# Design review: a minibinder against ribosomal protein bL25

The target, large ribosomal subunit protein bL25 from Caloramator: MNQVVALERIENPNSVRRFGFIPAILYGKGVSSPQKVKIAKKDVLKLLRHNSKNSKVYVDYKNNKYFCVIKDVQLDYLNKDILHLEFQAVHEDEVVKIELPVIFEGEEFLEAKGFILETYMSKIEVMGRLKDLPEVIKIDVKDKKLGDKITIEDLNLGEEIKILEDLDKVIAVVSNSETEDIAS

The starting binder, 90 residues long: QELSEEDQEYFREAMEYASELYEDIRKAYEGGEFPSKEEFMEAMRFLAEYVYQALRKIGLNDLADEALSVAGDTSALVKKLIELARRARQ

In silico complex, binder last:
């Protein structure tokens, strides 16, 4: 689990950015009012290398460790500079309902066989403790064959996570590629 | 103090960066680029805060508190930074 140290921010955002910090706001569980904070830019860049909006992070602020979700990442469109972050403190054991994005792995193996993956769901609603929830649902399709369906029932997210979709709901289907259609 | 391999690498990198920040601040001040002494002191406070947060991140909390306690004393802060940088290279 990634961790950052946040400092109280009394300066305007441009001032903190000039001196190597990224302005942010911290709010939520255990925080009585929204707190203006700043985080060293080097640590923010390291954090965001492998994390994004909705990622989980511990925020050390005023000698307290807050379990947070990255609620927003504001970027400068032209420069791709990080302008501002938003952290929402939550309880690790808090049960939430959230839609998790689906990522398919191994599609290139299907394409090599002349197949494609037709996707019907890009997100799946789940419920569980925040500490138990993954950031994405990964589905390995490398060994799937023509006509195979991937349904909610086929997912294995563990005992700690409840999937809030009908079990027979279709996530994706393996079908013929356009190249084979042209040949016929 | 025994740091993990990961924390030791972070310590080294963070103190190298802090040293670079100080050199930039010093050169700017000596070159007359700060509009006031107040702005120079603000830059030095940010430097102290950077050192503080870096030491907190690796659990060196007493050293972090020491660095912040001298944020208003340029000479003391520079001396502390030199000591920390040497220690980070061990």
């Amino acid at each position: 689990m990634n961790q950052v140290v946040a400092l109280e921010r009394i300066e305007n955002p441009n001032s903190v950015r000039r001196f190597g910090f990224i302005p942010a706001i911290l709010y939520g569980k255990g925080v009585s009012s929204p707190q203006k904070v700043k985080i060293a830019k080097k640590d923010v860049l390291k954090l965001l290398r492998h994390n994004s909006k909705n990622s989980k992070v511990y925020v050390d602020y005023k000698n307290n460790k807050y379990f947070c979700v990255i609620k927003d990442v504001q970027l400068d469109y032209l420069n791709k500079d990080i302008l501002h972050l938003e952290f929402q403190a939550v309880h690790e054991d808090e049960v939430v309902k959230i839609e998790l994005p689906v990522i398919f792995e191994g599609e290139e193996f299907l394409e090599a066989k002349g197949f494609i993956l037709e996707t019907y769901m890009s997100k799946i609603e789940v419920m569980g403790r925040l500490k138990d929830l993954p950031e994405v649902i990964k589905i390995d399709v490398k060994d799937k064959k023509l006509g195979d369906k991937i349904t909610i029932e086929d997912l294995n997210l563990g005992e700690e996570i409840k999937i809030l979709e009908d079990l027979d709901k279709v996530i994706a289907v393996v079908s013929n590629s356009e190249t084979e259609d042209i040949a016929s | 103090q025994e740091l993990s391999e990961e924390d030791q690498e972070y310590f080294r990198e963070a103190m190298e960066y802090a040293s670079e920040l100080y050199e930039d601040i010093r050169k700017a001040y000596e070159g007359g680029e700060f509009p006031s002494k107040e702005e120079f002191m603000e830059a030095m406070r940010f430097l102290a805060e950077y050192v503080y947060q870096a030491l907190r991140k690796i659990g060196l909390n007493d050293l972090a508190d020491e660095a912040l306690s001298v944020a208003g004393d340029t000479s003391a802060l520079v001396k502390k930074l030199i000591e920390l940088a040497r220690r980070a290279r061990q």

The site centers on a nonpolar patch formed by target Val16, Phe19, Phe21 and Ala40, extending toward Val5 and Leu7. Around it lie the target's charged Glu11, Lys38, Lys42, Asp43 and Asp60. The starting binder meets this surface mainly through helix 2, with Tyr10 reaching in from helix 1. All structures and binding outcomes here are computed, and none has been measured.

## 1. Lysine in place of Glu13

Should lysine replace Glu13 in binder helix 1, the target is predicted to be held far more weakly. Glu13 has no steady target contact in the starting design, yet the variant cannot be placed reliably on the target. The contacts do not explain this, although repulsion from target Lys42 is one possibility.

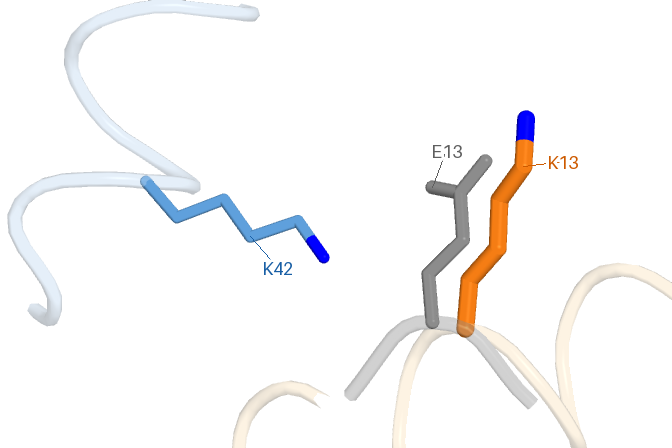
Lysine in place of binder Glu13 near target Lys42, with the old side chain gray, the new one orange and the target's residues blue. Only one of the repeated predictions is pictured each time, with dashes for its possible hydrogen bonds; the text counts only contacts that most of the models share.

## 2. Tryptophan in place of Phe46

Introducing tryptophan in place of Phe46, in binder helix 2, sharply lowers predicted affinity. Phe46 sits at the heart of the site, against target Glu11, Val16, Phe19, Phe21 and Lys38. With tryptophan no dependable binding arrangement emerges, perhaps because the larger ring does not fit.

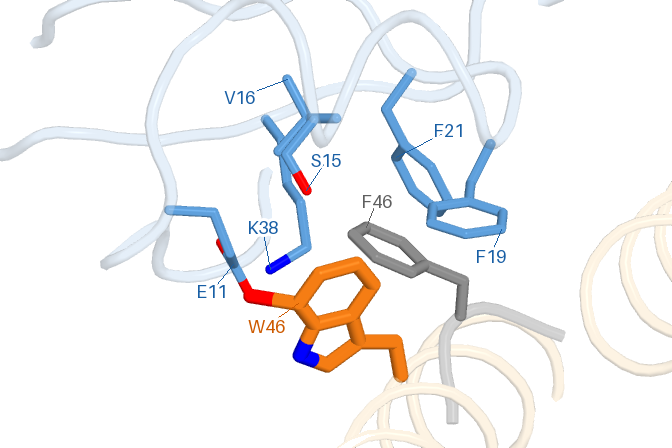
Tryptophan in place of binder Phe46, with target Val16, Phe19 and Phe21.

## 3. Glutamine in place of Phe46

With glutamine in place of binder Phe46, the complex is expected to form far less readily. The binder's position on the target becomes uncertain. A polar amide is probably a poor partner for the valine and aromatic rings that surround Phe46.

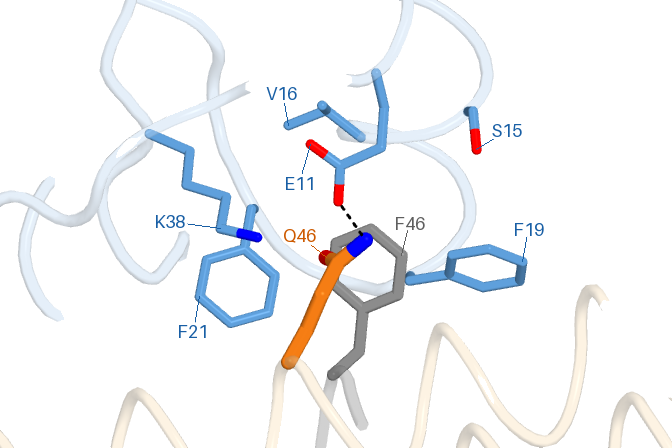
Glutamine in place of binder Phe46, with target Glu11, Phe19 and Phe21.

## 4. Lysine in place of Gln53

The binder carrying lysine in place of Gln53 falls far short of the starting design in predicted binding. Gln53, on helix 2, rests against target Val5 and Ala40, whereas the lysine variant finds no convincing fit. Burying a charge beside these nonpolar residues is plausibly costly.

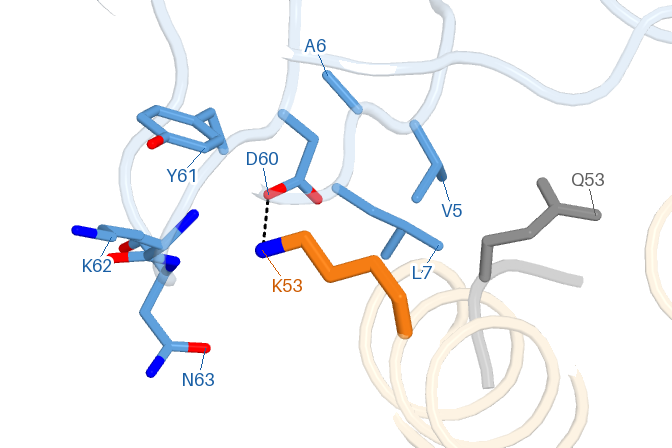
Lysine in place of binder Gln53, with target Val5, Leu7 and Asp60.

## 5. Serine in place of Ala43

For serine in place of binder Ala43, the predicted effect on binding is strongly unfavorable. The alanine methyl on helix 2 touches target Phe19, and the variant has no reliable placement. The added hydroxyl may lose water there without gaining a hydrogen bond. The starting design remains the best so far.

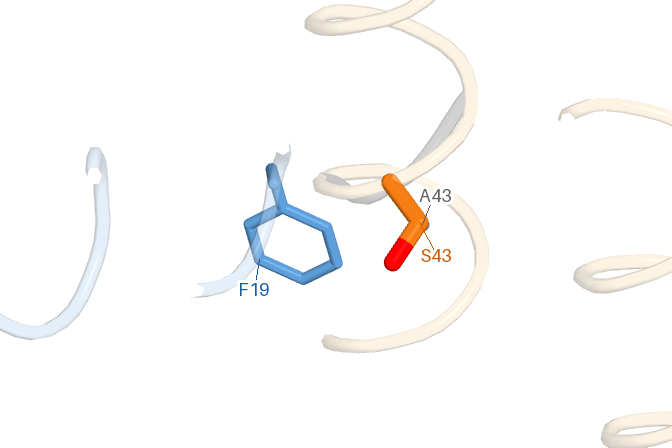
Serine in place of binder Ala43, laid onto the earlier design's pose beside target Phe19.

## 6. Aspartate in place of Tyr17, methionine in place of Phe46, glutamine in place of Glu66

Should the binder adopt Asp17, Met46 and Gln66 together, the target is predicted to be held more tightly. On helix 1, Asp17 forms a salt bridge with target Lys42, where tyrosine had no steady contact. Met46 keeps target Glu11 and Phe19 and adds Ser15, but gives up Val16, Phe21 and Lys38. Position 66, on helix 3, has no steady contact either way.

Binder Leu21 and Ile25 also reach target Phe19, and binder Glu33 pairs with target Arg18. Binder Arg45 is no longer close to the like charge of target Lys38, while binder Arg56 leaves target Val5. Flexible methionine may let the helices settle differently, but no single replacement can take the credit. All three carry forward.

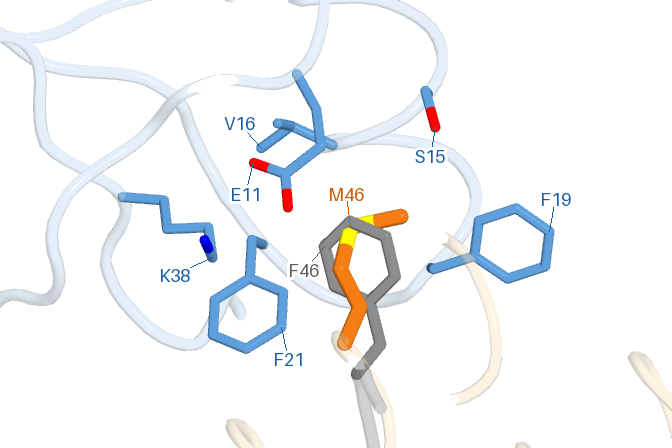
Methionine in place of binder Phe46, with target Glu11, Ser15 and Phe19.

## 7. Phenylalanine in place of Tyr50

Introducing phenylalanine in place of Tyr50, in binder helix 2, lowers predicted affinity. Tyrosine touches target Phe21 and Ala40, while phenylalanine keeps only Phe21. Binder Glu49 loses target Leu7 and binder Arg45 again approaches target Lys38, though binder Arg56 regains target Val5. The hydroxyl may help seat the helix, so Tyr50 stays.

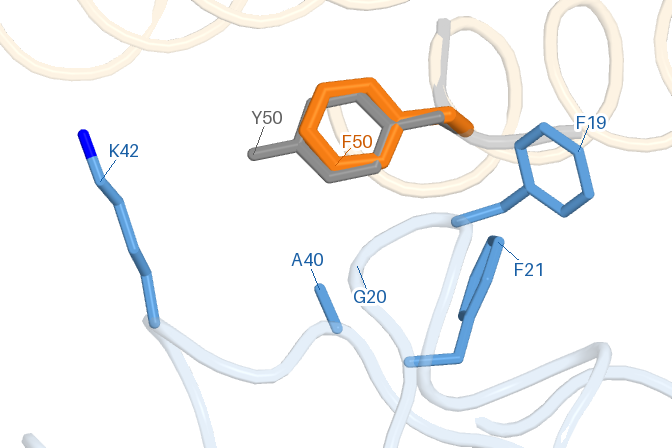
Phenylalanine in place of binder Tyr50, with target Phe21 and Ala40.

## 8. Methionine in place of Lys57

With methionine in place of binder Lys57, the complex is expected to form more readily. The helix 2 lysine makes a hydrogen bond to the backbone of target Gln3 and a salt bridge with Asp43. Methionine gives up both, but still touches Asp43 and lies against target Val4 and Val5. Binder Met46 also reaches target Val16. Covering the valines seems worth more than those polar bonds, and Met57 carries forward.

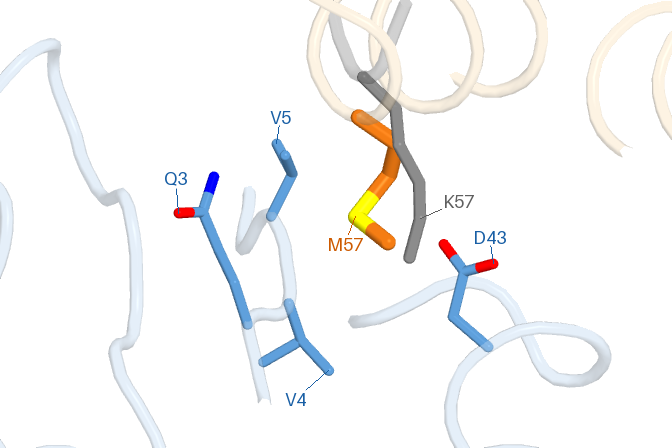
Methionine in place of binder Lys57, with target Gln3, Val4, Val5 and Asp43.

## 9. Threonine in place of Glu49

The binder carrying threonine in place of Glu49 greatly underperforms the best design so far in predicted binding. Glu49, on helix 2, touches target Leu7 and pairs with Lys38, despite the like charge of Glu11 nearby. The variant has no well-defined position on the target. Losing the salt bridge is a likely cause, and threonine also suits helices poorly.

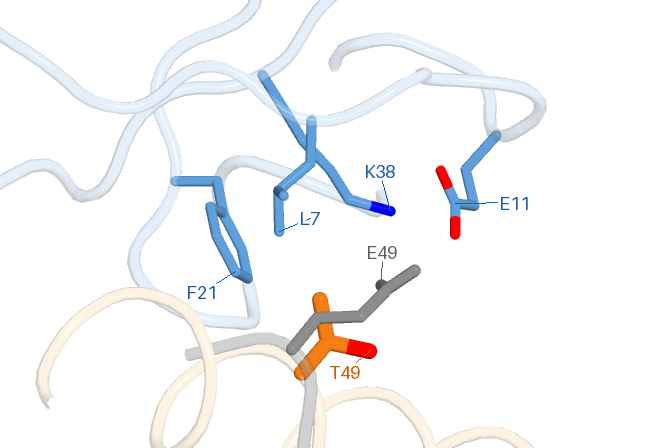
Threonine in place of binder Glu49, with target Leu7, Glu11 and Lys38.

## 10. Valine in place of Ile25, aspartate in place of Glu33, leucine in place of Ala43

For Val25, Asp33 and Leu43 together in the binder, the computed verdict on binding is strongly unfavorable. Positions 25 and 43 still touch target Phe19, but the shorter acid at loop position 33 loses the salt bridge to target Arg18. Binder Phe34 also leaves target Phe19, and binder Gln53 leaves target Leu7. The loop may be displaced, though this variant cannot show which replacement is responsible.

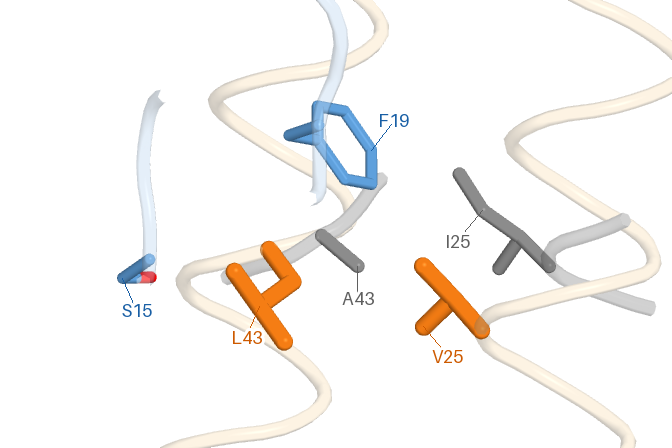
Leucine in place of binder Ala43 and valine in place of Ile25, with target Ser15 and Phe19.

## 11. Phenylalanine in place of Tyr10, leucine in place of Ile25, isoleucine in place of Glu49

Should the binder adopt Phe10, Leu25 and Ile49, its predicted hold on the target is far weaker. No trustworthy complex emerges. The replacements remove the hydroxyl that can hydrogen-bond to target Asp43, reshape a contact with target Phe19 and remove the acid paired with target Lys38. The last echoes variant 9, but any of them could contribute.

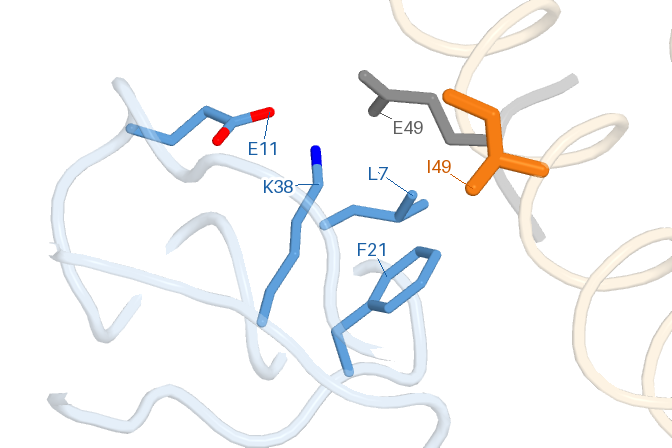
Isoleucine in place of binder Glu49, with target Leu7, Phe21 and Lys38.

## 12. Alanine in place of Gln53

Introducing alanine in place of binder Gln53 raises predicted affinity. Glutamine touches target Val5, Leu7 and Ala40, while alanine touches only Val5, so contacts alone do not explain the gain. A small, helix-favoring residue may avoid burying a polar group, which also fits the result with lysine. Ala53 carries forward.

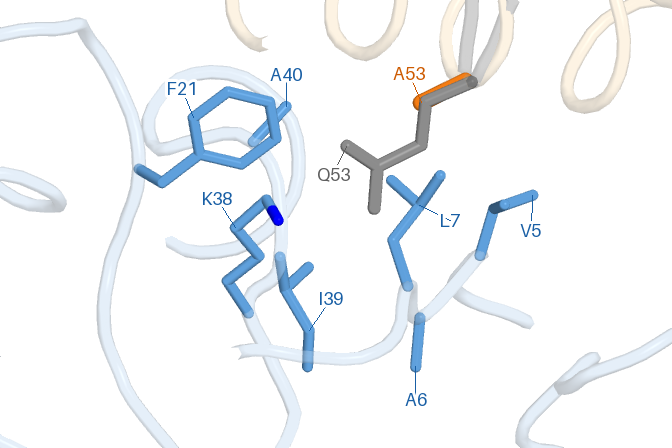
Alanine in place of binder Gln53, with target Val5, Leu7 and Ala40.

## 13. Leucine in place of Ala43

With leucine in place of binder Ala43 as the only change, the complex is expected to form less readily. Leucine still meets target Phe19, and binder Leu47 joins it. However, binder Glu33, Phe34 and Glu42 lose target Arg18, Phe19 and Glu11, respectively. Extra bulk probably pushes the loop away, which may also account for part of variant 10.

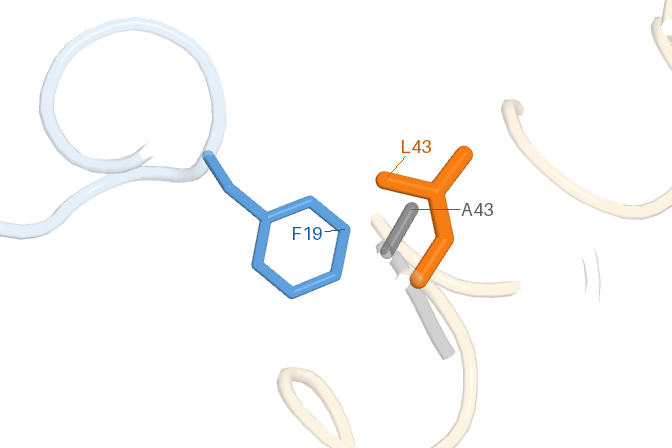
Leucine in place of binder Ala43, with target Phe19.

## 14. Aspartate in place of Glu49

The binder carrying aspartate in place of Glu49 roughly matches the best design so far in predicted binding. Aspartate keeps the salt bridge to target Lys38, the contact with Leu7 and the proximity to Glu11. It adds packing against target Phe21 and Lys38, while binder Met46 gains target Ser15. Charge appears to matter more than length here. Glu49 stays.

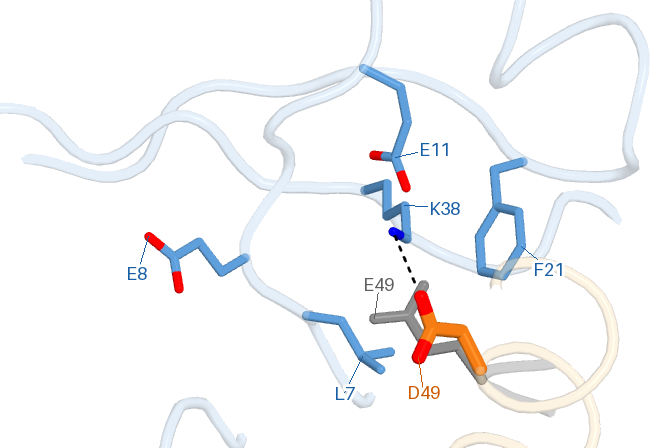
Aspartate in place of binder Glu49, with target Leu7, Glu11, Phe21 and Lys38.

## 15. Aspartate in place of Glu13

For aspartate in place of binder Glu13, the predicted effect on binding is about neutral. In the best design so far, Glu13 forms a salt bridge with target Lys42, and aspartate preserves it. Either acid seems able to reach the flexible lysine, and the replacement is not kept.

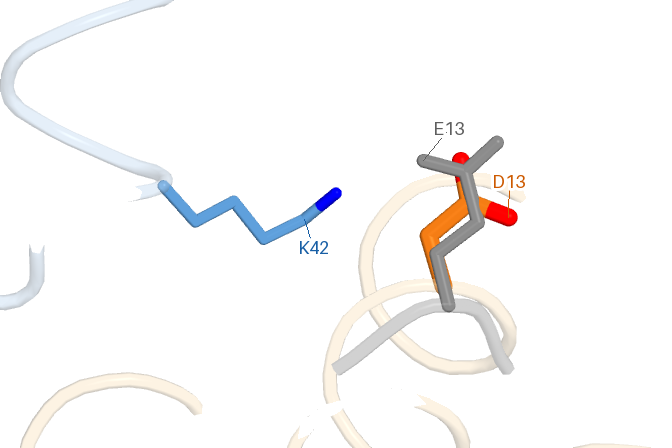
Aspartate in place of binder Glu13, with target Lys42.

## 16. Valine in place of Glu13

Should valine replace binder Glu13, the target is predicted to be held about as tightly. Valine loses the salt bridge and only grazes target Lys42, so that bridge appears dispensable. Lysine's earlier penalty may therefore reflect added positive charge, though it arose in a different design. Glu13 stays.

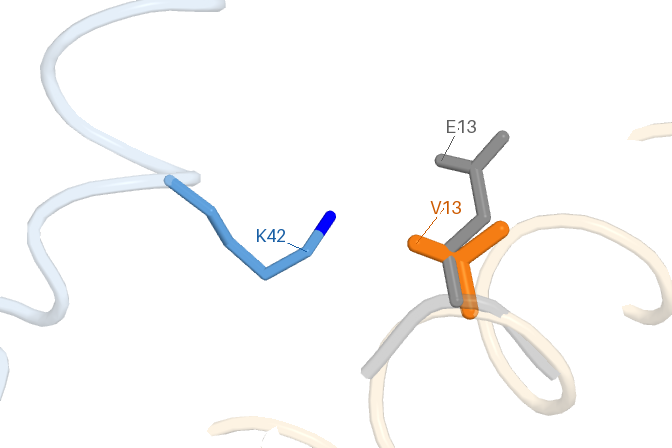
Valine in place of binder Glu13, with target Lys42.

## What the target wants from a binder

The best design overall is variant 12: QELSEEDQEYFREAMEDASELYEDIRKAYEGGEFPSKEEFMEAMRMLAEYVYAALRMIGLNDLADQALSVAGDTSALVKKLIELARRARQ

It carries Asp17, Met46, Ala53, Met57 and Gln66. Its interface is modelled with confidence, and its predicted binding is far better than the starting design's.

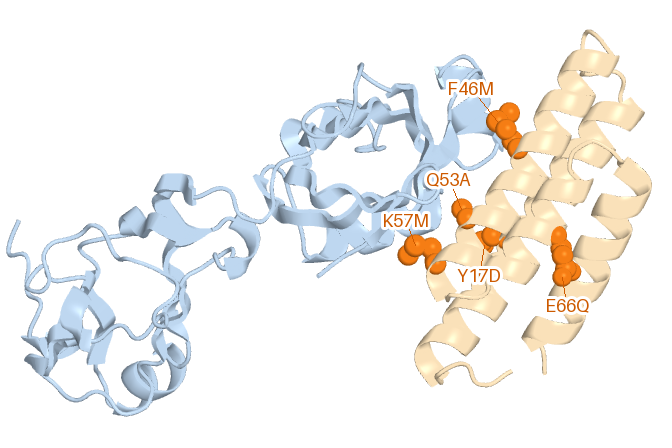
The whole final complex, with the target pale blue, the binder pale orange and side chains that differ from the start as orange spheres.

The predictions favor a close nonpolar fit around target Phe19, supplied by binder Leu21, Ile25, Phe34, Ala43 and Met46. Further along helix 2, they favor tyrosine at 50 against target Phe21 and Ala40, a small alanine at 53 against Val5, and methionine at 57 over Val4 and Val5. Asp17, Met46 and Gln66 are supported only as a group, and Asp17's salt bridge is absent from the final model.

Among charged positions, the clearest preference is for an acid at binder position 49, facing target Lys38. Binder Glu33 paired with target Arg18, and binder Tyr10 bonded to target Asp43, look worth keeping, although neither is changed alone. Position 13 tolerates either acid or valine.

The predictions disfavor lysine at binder positions 13 and 53, serine or leucine at 43, tryptophan or glutamine at 46, threonine at 49 and phenylalanine at 50.